# Interface edits in a nanobody modelled against a Paraburkholderia zinc-finger protein

A tryptophan on a helix was the most distinctive residue of the site addressed on the target, a zinc-finger domain-containing protein from Paraburkholderia. The binder was a 119-residue nanobody (VHH). Nothing was measured in the laboratory: all structures were predicted, and each effect was judged from the computed interface.

Target sequence, possibly one domain of the protein: MSDLHRQDRIDELVQKLSAMLTVTCGECGEPFRRMSDNIQDNYMWACADMARKLQDLILGTSKANRTTAENDHA

Starting nanobody: QVQLQESGGGLVQAGGSLRLSCAASGSISSEMILGWYRQAPGKLRELVAAIMRGGTTRYADSVKGRFTISRDNAKNTVYLQMNSLKAEDTAVYYCNAENLVALLVYDYWGQGTQVTVSS

Predicted complex (target, then binder):
């Protein structure tokens, strides 16, 4: 039951984040790459914030509470 | 892999200044958000400052006007200039690199550097 609401939130975030990131990639991303540094920065920061929310819903971890470097990811 | 190396921590008197540096090496993404977090004894780790590739910044309210984050994209290095230091700034400071790959967020952390502000 509570897992159904959490799963709906995960599905929504995946769809929204995927759509936002598509705007930045490949030939579709040419207009994005011509925008100002400030626009690109804030857009990508919004994407990162959304990805963090998604990760927290799936894994239950908080960036602020992590004490160990996970430097083995590439 | 990404490796982070902090430097510049130490003991400083209240009202003093200190500059932290963090060099990132390895598989660096141009889209990484670089930043500094701190953790005081008995407290949760908190964001101090973060900076995007294009220079856009975020600061914790408690450090605004006193701390300045900057980055050198050619060296993949982030700096934290800490002015007007207070006893409450005493903490271990951690360098962080955040990388968004597809839908996943990867965090890379340094080992931490101690900053101690004597009153």
């Amino acid at each position: 039951m509570s897992d159904l609401h959490r799963q709906d939130r995960i599905d929504e975030l995946v769809q929204k984040l995927s759509a936002m990131l598509t705007v930045t990639c490949g030939e579709c991303g040419e207009p994005f790459r011509r925008m100002s540094d400030n626009i690109q920065d804030n857009y990508m920061w919004a994407c990162a914030d959304m990805a963090r929310k998604l990760q927290d819903l799936i894994l239950g971890t908080s960036k602020a509470n992590r004490t160990t470097a996970e430097n083995d990811h590439a | 892999q990404v490796q982070l190396q902090e430097s510049g921590g130490g003991l400083v008197q209240a009202g003093g200044s200190l500059r932290l540096s963090c060099a990132a090496s390895g598989s660096i993404s141009s889209e990484m958000i670089l930043g500094w977090y701190r953790q005081a004894p008995g407290k949760l780790r908190e964001l101090v400052a973060a900076i995007m590739r294009g220079g856009t910044t975020r600061y914790a309210d408690s450090v605004k006007g006193r701390f300045t984050i900057s980055r050198d994209n050619a060296k993949n290095t982030v700096y934290l200039q800490m002015n007007s230091l207070k006893a409450e700034d005493t903490a271990v400071y951690y360098c962080n690199a955040e990388n968004l790959v597809a839908l996943l967020v990867y965090d890379y952390w340094g080992q931490g550097t101690q900053v101690t502000v004597s009153s």

Numbering runs sequentially along each chain, not by an antibody scheme. In the starting model, nanobody Ile33 in CDR1 and Ala50, Met52, Thr56 and Arg58 in CDR2 surrounded that tryptophan, target Trp45. CDR2 also hydrogen-bonded to target Asp41 and formed a salt bridge with Asp49. CDR3 lay across nonpolar helical surface and paired two acidic residues with target Arg52.

All edits were in the nanobody. Each candidate was built from and compared with the parent sequence, the best design up to that point.

## Candidate 1

The Gly54→Leu + Thr57→Ile + Leu103→Asn variant was predicted to be a much weaker binder than the parent sequence. It could not be placed reliably on the target. In the parent, the Gly54 backbone hydrogen-bonded to target Asp41, Thr57 grazed target Trp45, and Leu103 rested on target Val14 and Leu17. A polar amide may suit that last, nonpolar surface poorly, although the edits could not be separated.

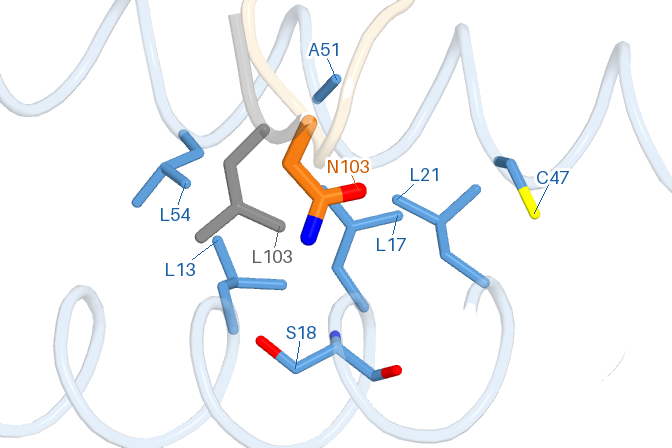
Leu103→Asn laid onto the parent pose near target Leu17, Ser18 and Leu21, with the old side chain gray, the new one orange and target residues blue. The close-ups each come from a single predicted structure, whose polar contacts are dashed; the text follows the consensus of the predictions, so the two can differ.

## Candidate 2

Gly54→Lys + Asp107→Trp was computed to be unfavorable. Lys54 kept the backbone hydrogen bond to target Asp41 and lay against Asp37, Gln40 and Asp41, so a side chain could fit here. In CDR3, Trp107 packed against target Arg52 but could not form the aspartate's salt bridge, a plausible cost. Nanobody Thr56 also lost its packing with target Trp45.

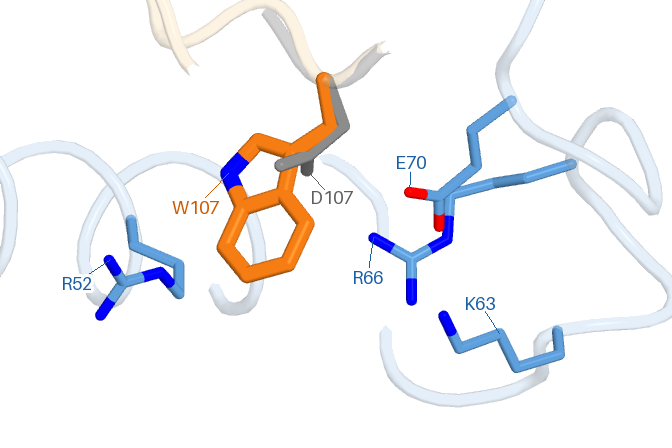
Asp107→Trp with target Arg52, Lys63, Arg66 and Glu70.

## Candidate 3

Relative to the parent sequence, Ile51→Asn + Tyr108→Lys greatly weakened the predicted association. No dependable complex emerged. Ile51 had only brushed target Trp45, while Tyr108 had leaned on target His73. These few contacts did not explain so large a loss. The isoleucine at the base of CDR2 usually points into a nanobody's core, so asparagine may have unsettled the loop.

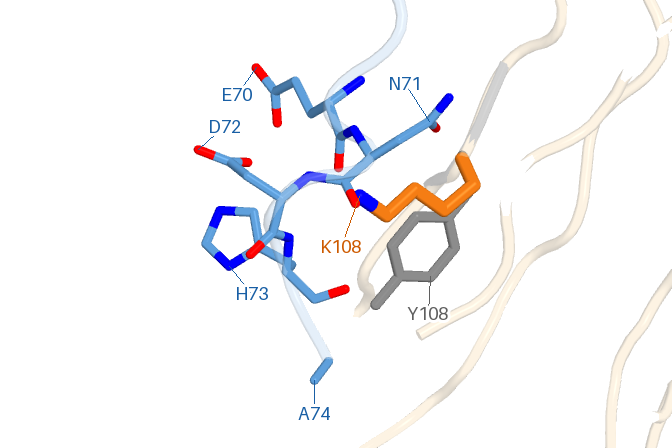
Tyr108→Lys laid onto the parent pose beside target Glu70 to Ala74.

## Candidate 4

Modelling placed Leu103→Gly + Val105→Ala below the parent sequence. Leu103 had covered target Val14 and Leu17, whereas glycine merely skimmed Leu17, Ser18 and Leu21. Val105 had packed against target Ala51, Arg52 and Gln55, with a backbone hydrogen bond to Gln55; alanine kept only a faint contact with Ala51. The pose shifted, and nanobody Thr56 traded packing with target Trp45 for a hydrogen bond. Shrinking both CDR3 side chains probably left too little nonpolar surface buried.

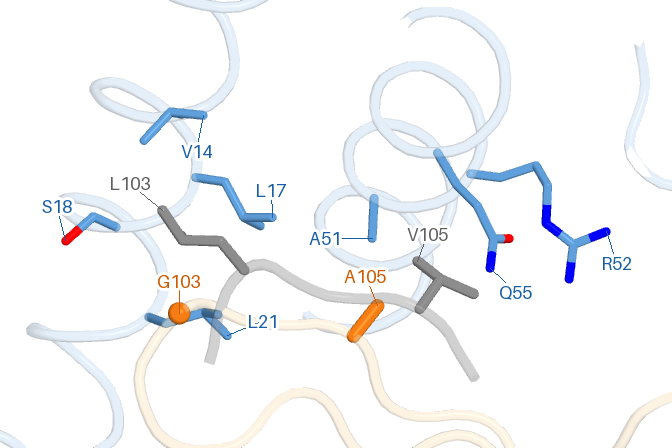
Leu103→Gly + Val105→Ala with target Val14, Leu17, Ala51, Arg52 and Gln55.

## Candidate 5

The Ile33→Lys + Gly54→Ile variant was expected to bind far more weakly than the parent sequence. Its position on the target was unresolved. Lysine put a charge where Ile33 had met the indole ring of target Trp45, and isoleucine added a branched side chain where the CDR2 backbone bonded to target Asp41. Either could have disturbed this end of the interface.

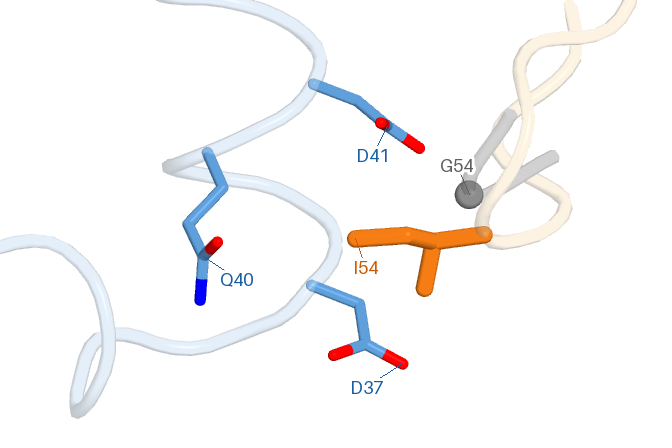
Gly54→Ile with target Asp37, Gln40 and Asp41.

## Candidate 6

The prediction for Met52→Val + Gly54→Ser + Arg58→Glu was strongly unfavorable. No convincing binding mode was found. Met52 had spanned target Asp41, Met44 and Trp45, a reach that valine lacks. Arg58 had lain against target Trp45 and formed a salt bridge with Asp49, which glutamate would tend to repel. Any contribution from serine, at the backbone contact with target Asp41, was obscured.

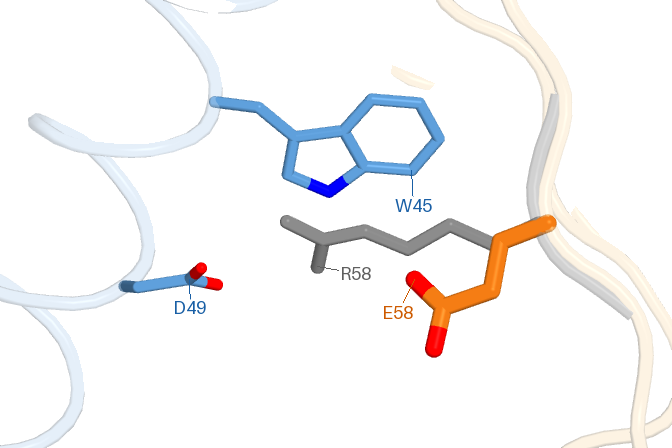
Arg58→Glu laid onto the parent pose beside target Trp45 and Asp49.

## Candidate 7

Gly54→Val + Arg58→Phe sharply weakened the modelled association relative to the parent sequence. The complex was again poorly defined. Phenylalanine could in principle stack on target Trp45, but could not replace the arginine's charge pairing with Asp49. Valine may also have strained the CDR2 turn beside target Asp41, since glycine permits backbone angles that branched residues resist.

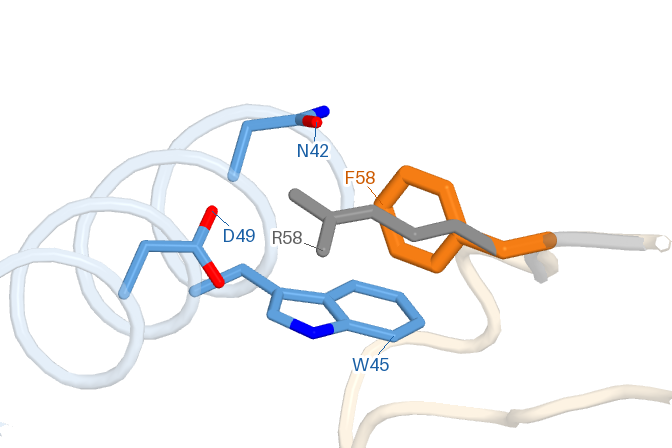
Arg58→Phe laid onto the parent pose near target Asn42, Trp45 and Asp49.

## Candidate 8

The calculation put Arg53→Ile + Arg58→Pro far below the parent sequence, without a trustworthy pose. Arg53 had made only glancing contact with target Asp41, whereas Arg58 had engaged both Trp45 and Asp49. The pair removed two positive charges near an acidic stretch of the target, and proline may additionally have distorted the CDR2 strand.

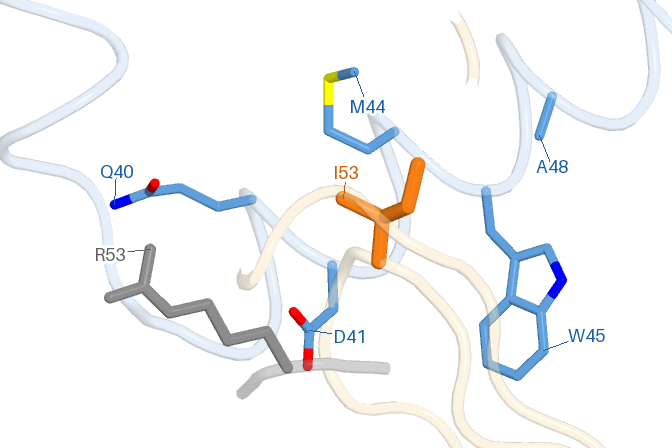
Arg53→Ile laid onto the parent pose near target Gln40, Asp41, Met44 and Trp45.

## Candidate 9

Set against the parent sequence, the Ile51→Ser + Arg58→Lys variant was a much weaker predicted binder. It found no well-defined position. Lysine preserved the charge available to target Asp49 but lacked the flat guanidinium group that suits an indole such as Trp45. However, Ile51 had again become polar, as in candidate 3, so lost support for CDR2 was equally plausible. The parent sequence remained the starting nanobody.

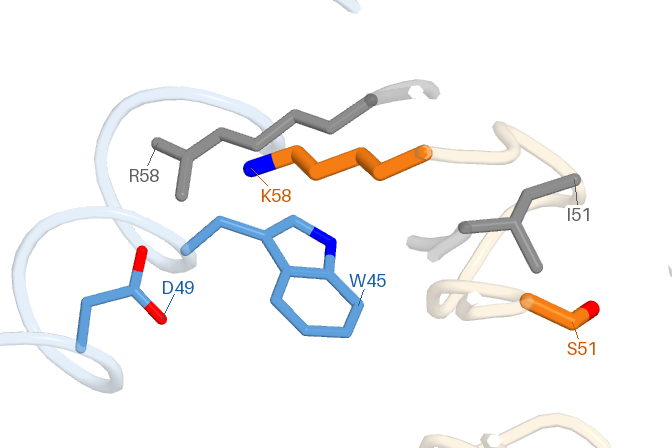
Arg58→Lys + Ile51→Ser with target Trp45 and Asp49.

## Candidate 10

Leu104→Trp + Tyr106→Phe was computed to be favorable. Leu104 had made no persistent contact, but the larger tryptophan reached target Gln55, Ile58 and Leu59. Position 106 had no stable target contact with either ring. Burial of an additional nonpolar patch by the indole was the likelier explanation, although it was not tested alone. Both edits entered the parent sequence.

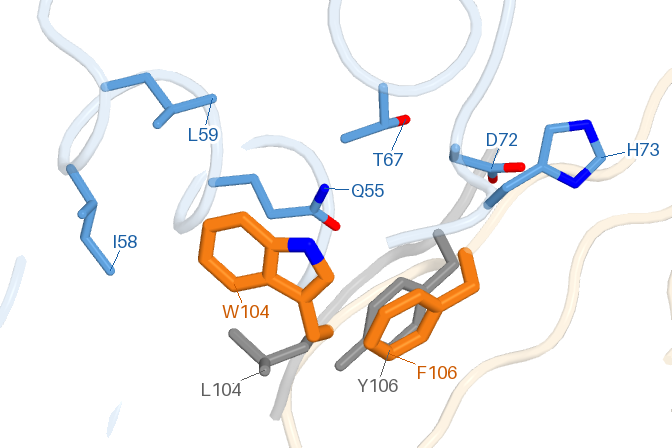
Leu104→Trp + Tyr106→Phe with target Gln55, Ile58, Leu59 and His73.

## Candidate 11

Relative to the new parent sequence, Leu100→Phe + Ala102→Gly weakened the predicted association. Leu100 had contacted target Cys47, and phenylalanine extended this to Leu21, Met44 and Ala48. Position 102 grazed target Leu21 both before and after, while nanobody Trp104 lost contact with target Leu59. Broader packing at one position thus did not ensure a better design; glycine may have loosened CDR3. Neither edit was kept.

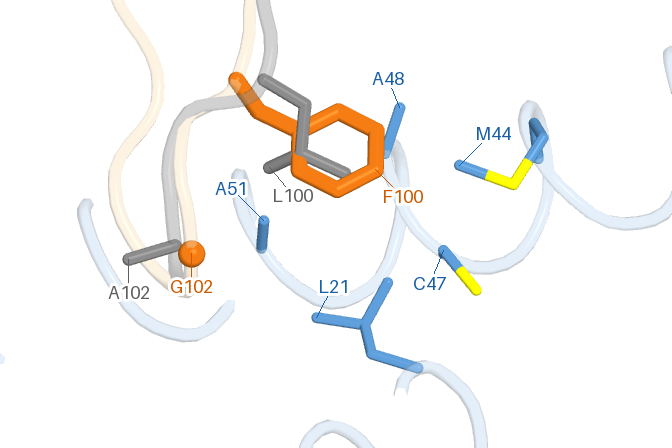
Leu100→Phe + Ala102→Gly with target Leu21, Met44, Cys47 and Ala48.

## Candidate 12

Modelling placed Glu98→Gln + Leu100→Phe + Val105→Ile above the parent sequence. With Ala102 retained, Phe100 filled a hydrophobic hollow lined by target Leu17, Leu21, Met44, Cys47, Ala48 and Ala51. Ile105 added target Ala48 to the valine's contacts and kept the backbone bond to Gln55. Gln98 hydrogen-bonded to target Arg52 in place of a salt bridge.

Elsewhere, nanobody Leu103 gained target Ser18 and Thr56 gained a hydrogen bond to target Trp45. Nanobody Ala50 and Thr56 stopped packing on that ring, and Arg53 lost a hydrogen bond to target Gln40. Fuller CDR3 packing probably outweighed these losses, but the opposite outcomes with Phe100 showed that its accompanying edits mattered. All three edits were carried forward.

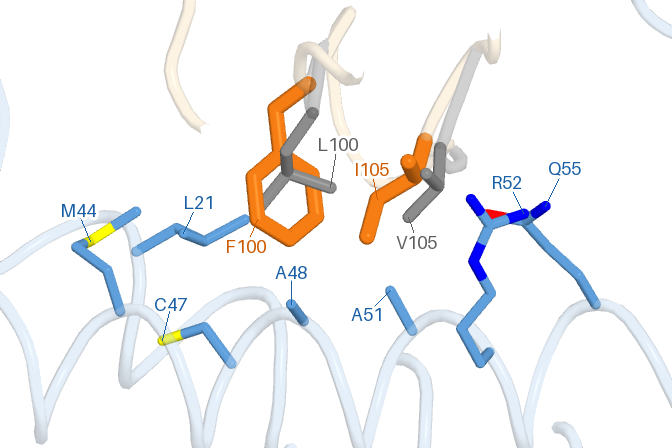
Leu100→Phe + Val105→Ile with target Leu21, Met44, Cys47, Ala48, Ala51 and Arg52.

## Candidate 13

The Met52→His + Trp104→Gln variant was expected to bind much more weakly than the parent sequence. It could not be positioned with confidence. Histidine replaced a flexible nonpolar chain fitted against target Asp41, Met44 and Trp45, and glutamine replaced the indole covering Gln55, Ile58 and Leu59. More polar side chains probably suited one or both surfaces poorly.

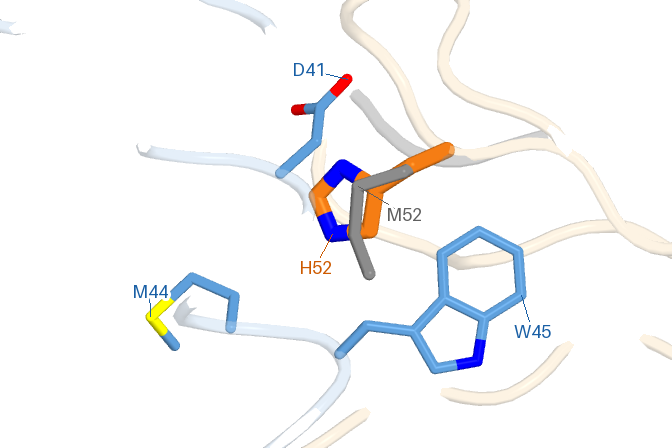
Met52→His with target Asp41, Met44 and Trp45.

## Candidate 14

Phe100→Trp + Ala102→Met + Tyr108→Leu was strongly unfavorable in the prediction. Trp100 contacted the same target residues as phenylalanine, and Met102, like alanine, only brushed target Leu21. Position 108 had no lasting contact before or after, and nanobody Ala50 regained target Trp45. The contacts did not account for the decline, although crowding in CDR3 was possible.

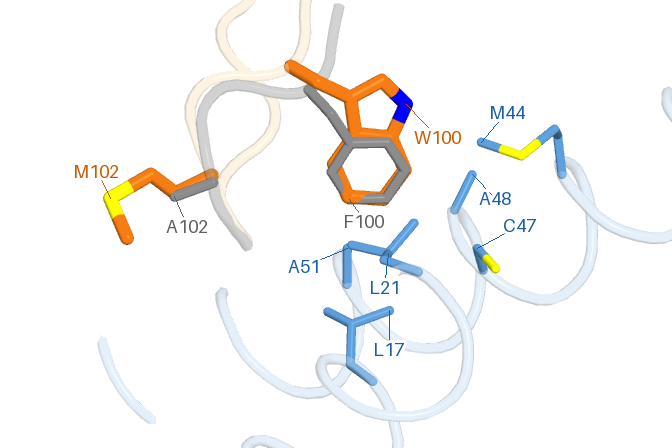
Phe100→Trp + Ala102→Met with target Leu17, Leu21, Met44 and Cys47.

## Candidate 15

Relative to the parent sequence, Phe100→Ile + Trp104→Leu greatly weakened the computed association. Ile100 retained target Leu21, Cys47 and Ala51 but lost Leu17, Met44 and Ala48. Leu104 met target Leu54 and Gln55 and no longer reached Ile58 or Leu59. The pose moved, and nanobody Leu103 left target Ser18. Hydrophobic character alone appeared insufficient when both aromatic rings were removed.

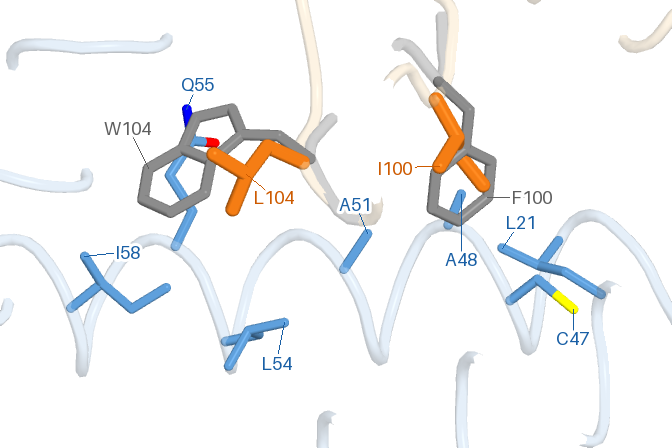
Phe100→Ile + Trp104→Leu with target Leu21, Cys47, Ala51, Leu54, Gln55 and Ile58.

## Candidate 16

The model put Leu103→Thr + Ile105→Met far below the parent sequence. Threonine kept target Leu17 and Ser18 but lost Val14. Methionine kept only target Ala48, giving up Ala51, Arg52 and the backbone bond to Gln55. The pose shifted, and nanobody Gln98, Phe100 and Trp104 lost target Arg52, Leu17 and Leu59, respectively. These spreading losses suggested that one or both positions helped to seat the whole loop.

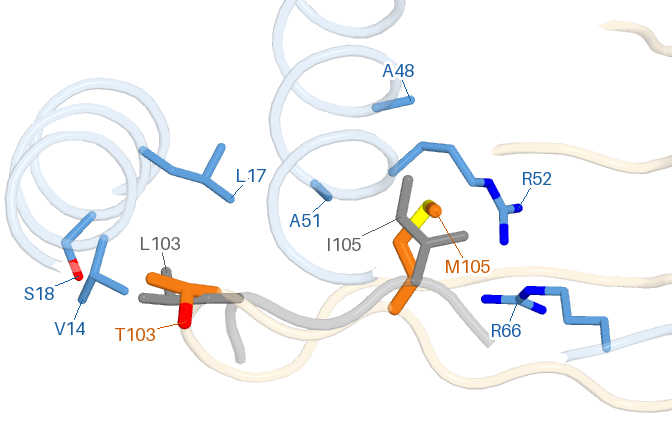
Leu103→Thr + Ile105→Met with target Val14, Leu17, Ser18, Ala48, Ala51 and Arg52.

## Candidate 17

The Glu31→Ile + Ile105→Leu variant was a stronger predicted binder than the parent sequence. Position 31, in CDR1, had no sustained target contact in either form. Leu105 lost target Ala51 but kept Ala48 and Arg52, and its backbone now hydrogen-bonded to Arg52 as well as Gln55. Leucine's different branching may have let the loop settle more favorably, although removing an acidic residue could also have contributed. Both edits were retained.

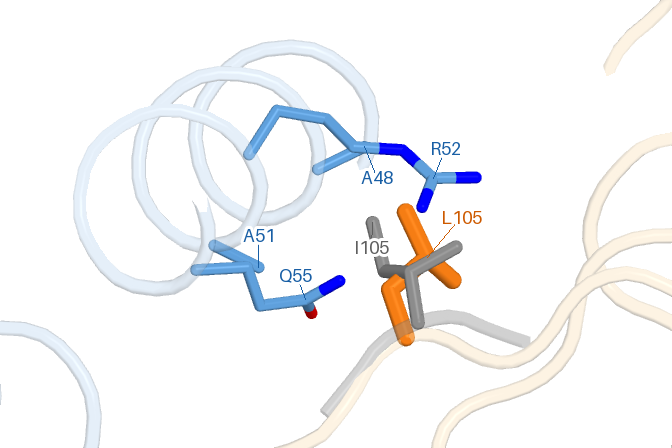
Ile105→Leu with target Ala48, Ala51, Arg52 and Gln55.

## Final design

Candidate 17 was the best design overall, with a confidently modelled interface and predicted binding far stronger than at the start. It carried Glu31→Ile + Glu98→Gln + Leu100→Phe + Leu104→Trp + Val105→Leu + Tyr106→Phe. Its model also showed nanobody Met32 against target Met44, and nanobody Phe106 and Tyr108 against target His73.

Final nanobody: QVQLQESGGGLVQAGGSLRLSCAASGSISSIMILGWYRQAPGKLRELVAAIMRGGTTRYADSVKGRFTISRDNAKNTVYLQMNSLKAEDTAVYYCNAQNFVALWLFDYWGQGTQVTVSS

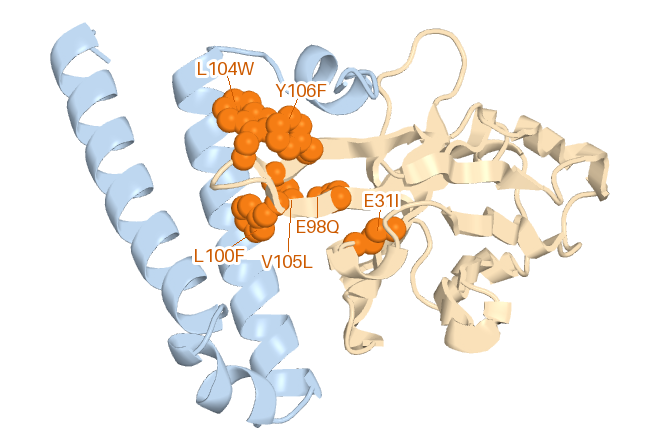
The final complex, with the target pale blue, the nanobody pale orange and side chains that differ from the start as orange spheres.

## What the predictions favored at this site

Around target Asp41, Trp45 and Asp49, the predictions favored the original nanobody residues: nonpolar Ile33 and Met52 against the indole, Gly54, Gly55 and Thr56 hydrogen-bonding to Asp41, and Arg58 both packing on Trp45 and pairing with Asp49.

In CDR3, they favored well-fitted hydrophobic side chains: Phe100 in the hollow around target Leu21 and Cys47, Leu103 on target Val14 and Leu17, Trp104 on target Ile58 and Leu59, and Leu105 with its backbone bonded to target Arg52 and Gln55. Target Arg52 was best served with Asp107 retained, while neutral glutamine was acceptable at nanobody position 98.

The predictions argued against replacing nanobody Gly54, Ala102 or Arg58, making Ile51 polar, or putting small or polar residues on the hydrophobic patches. Greater bulk was not always favored, as the Trp100 candidate showed. Because every candidate combined edits, these preferences for individual positions remained inferences.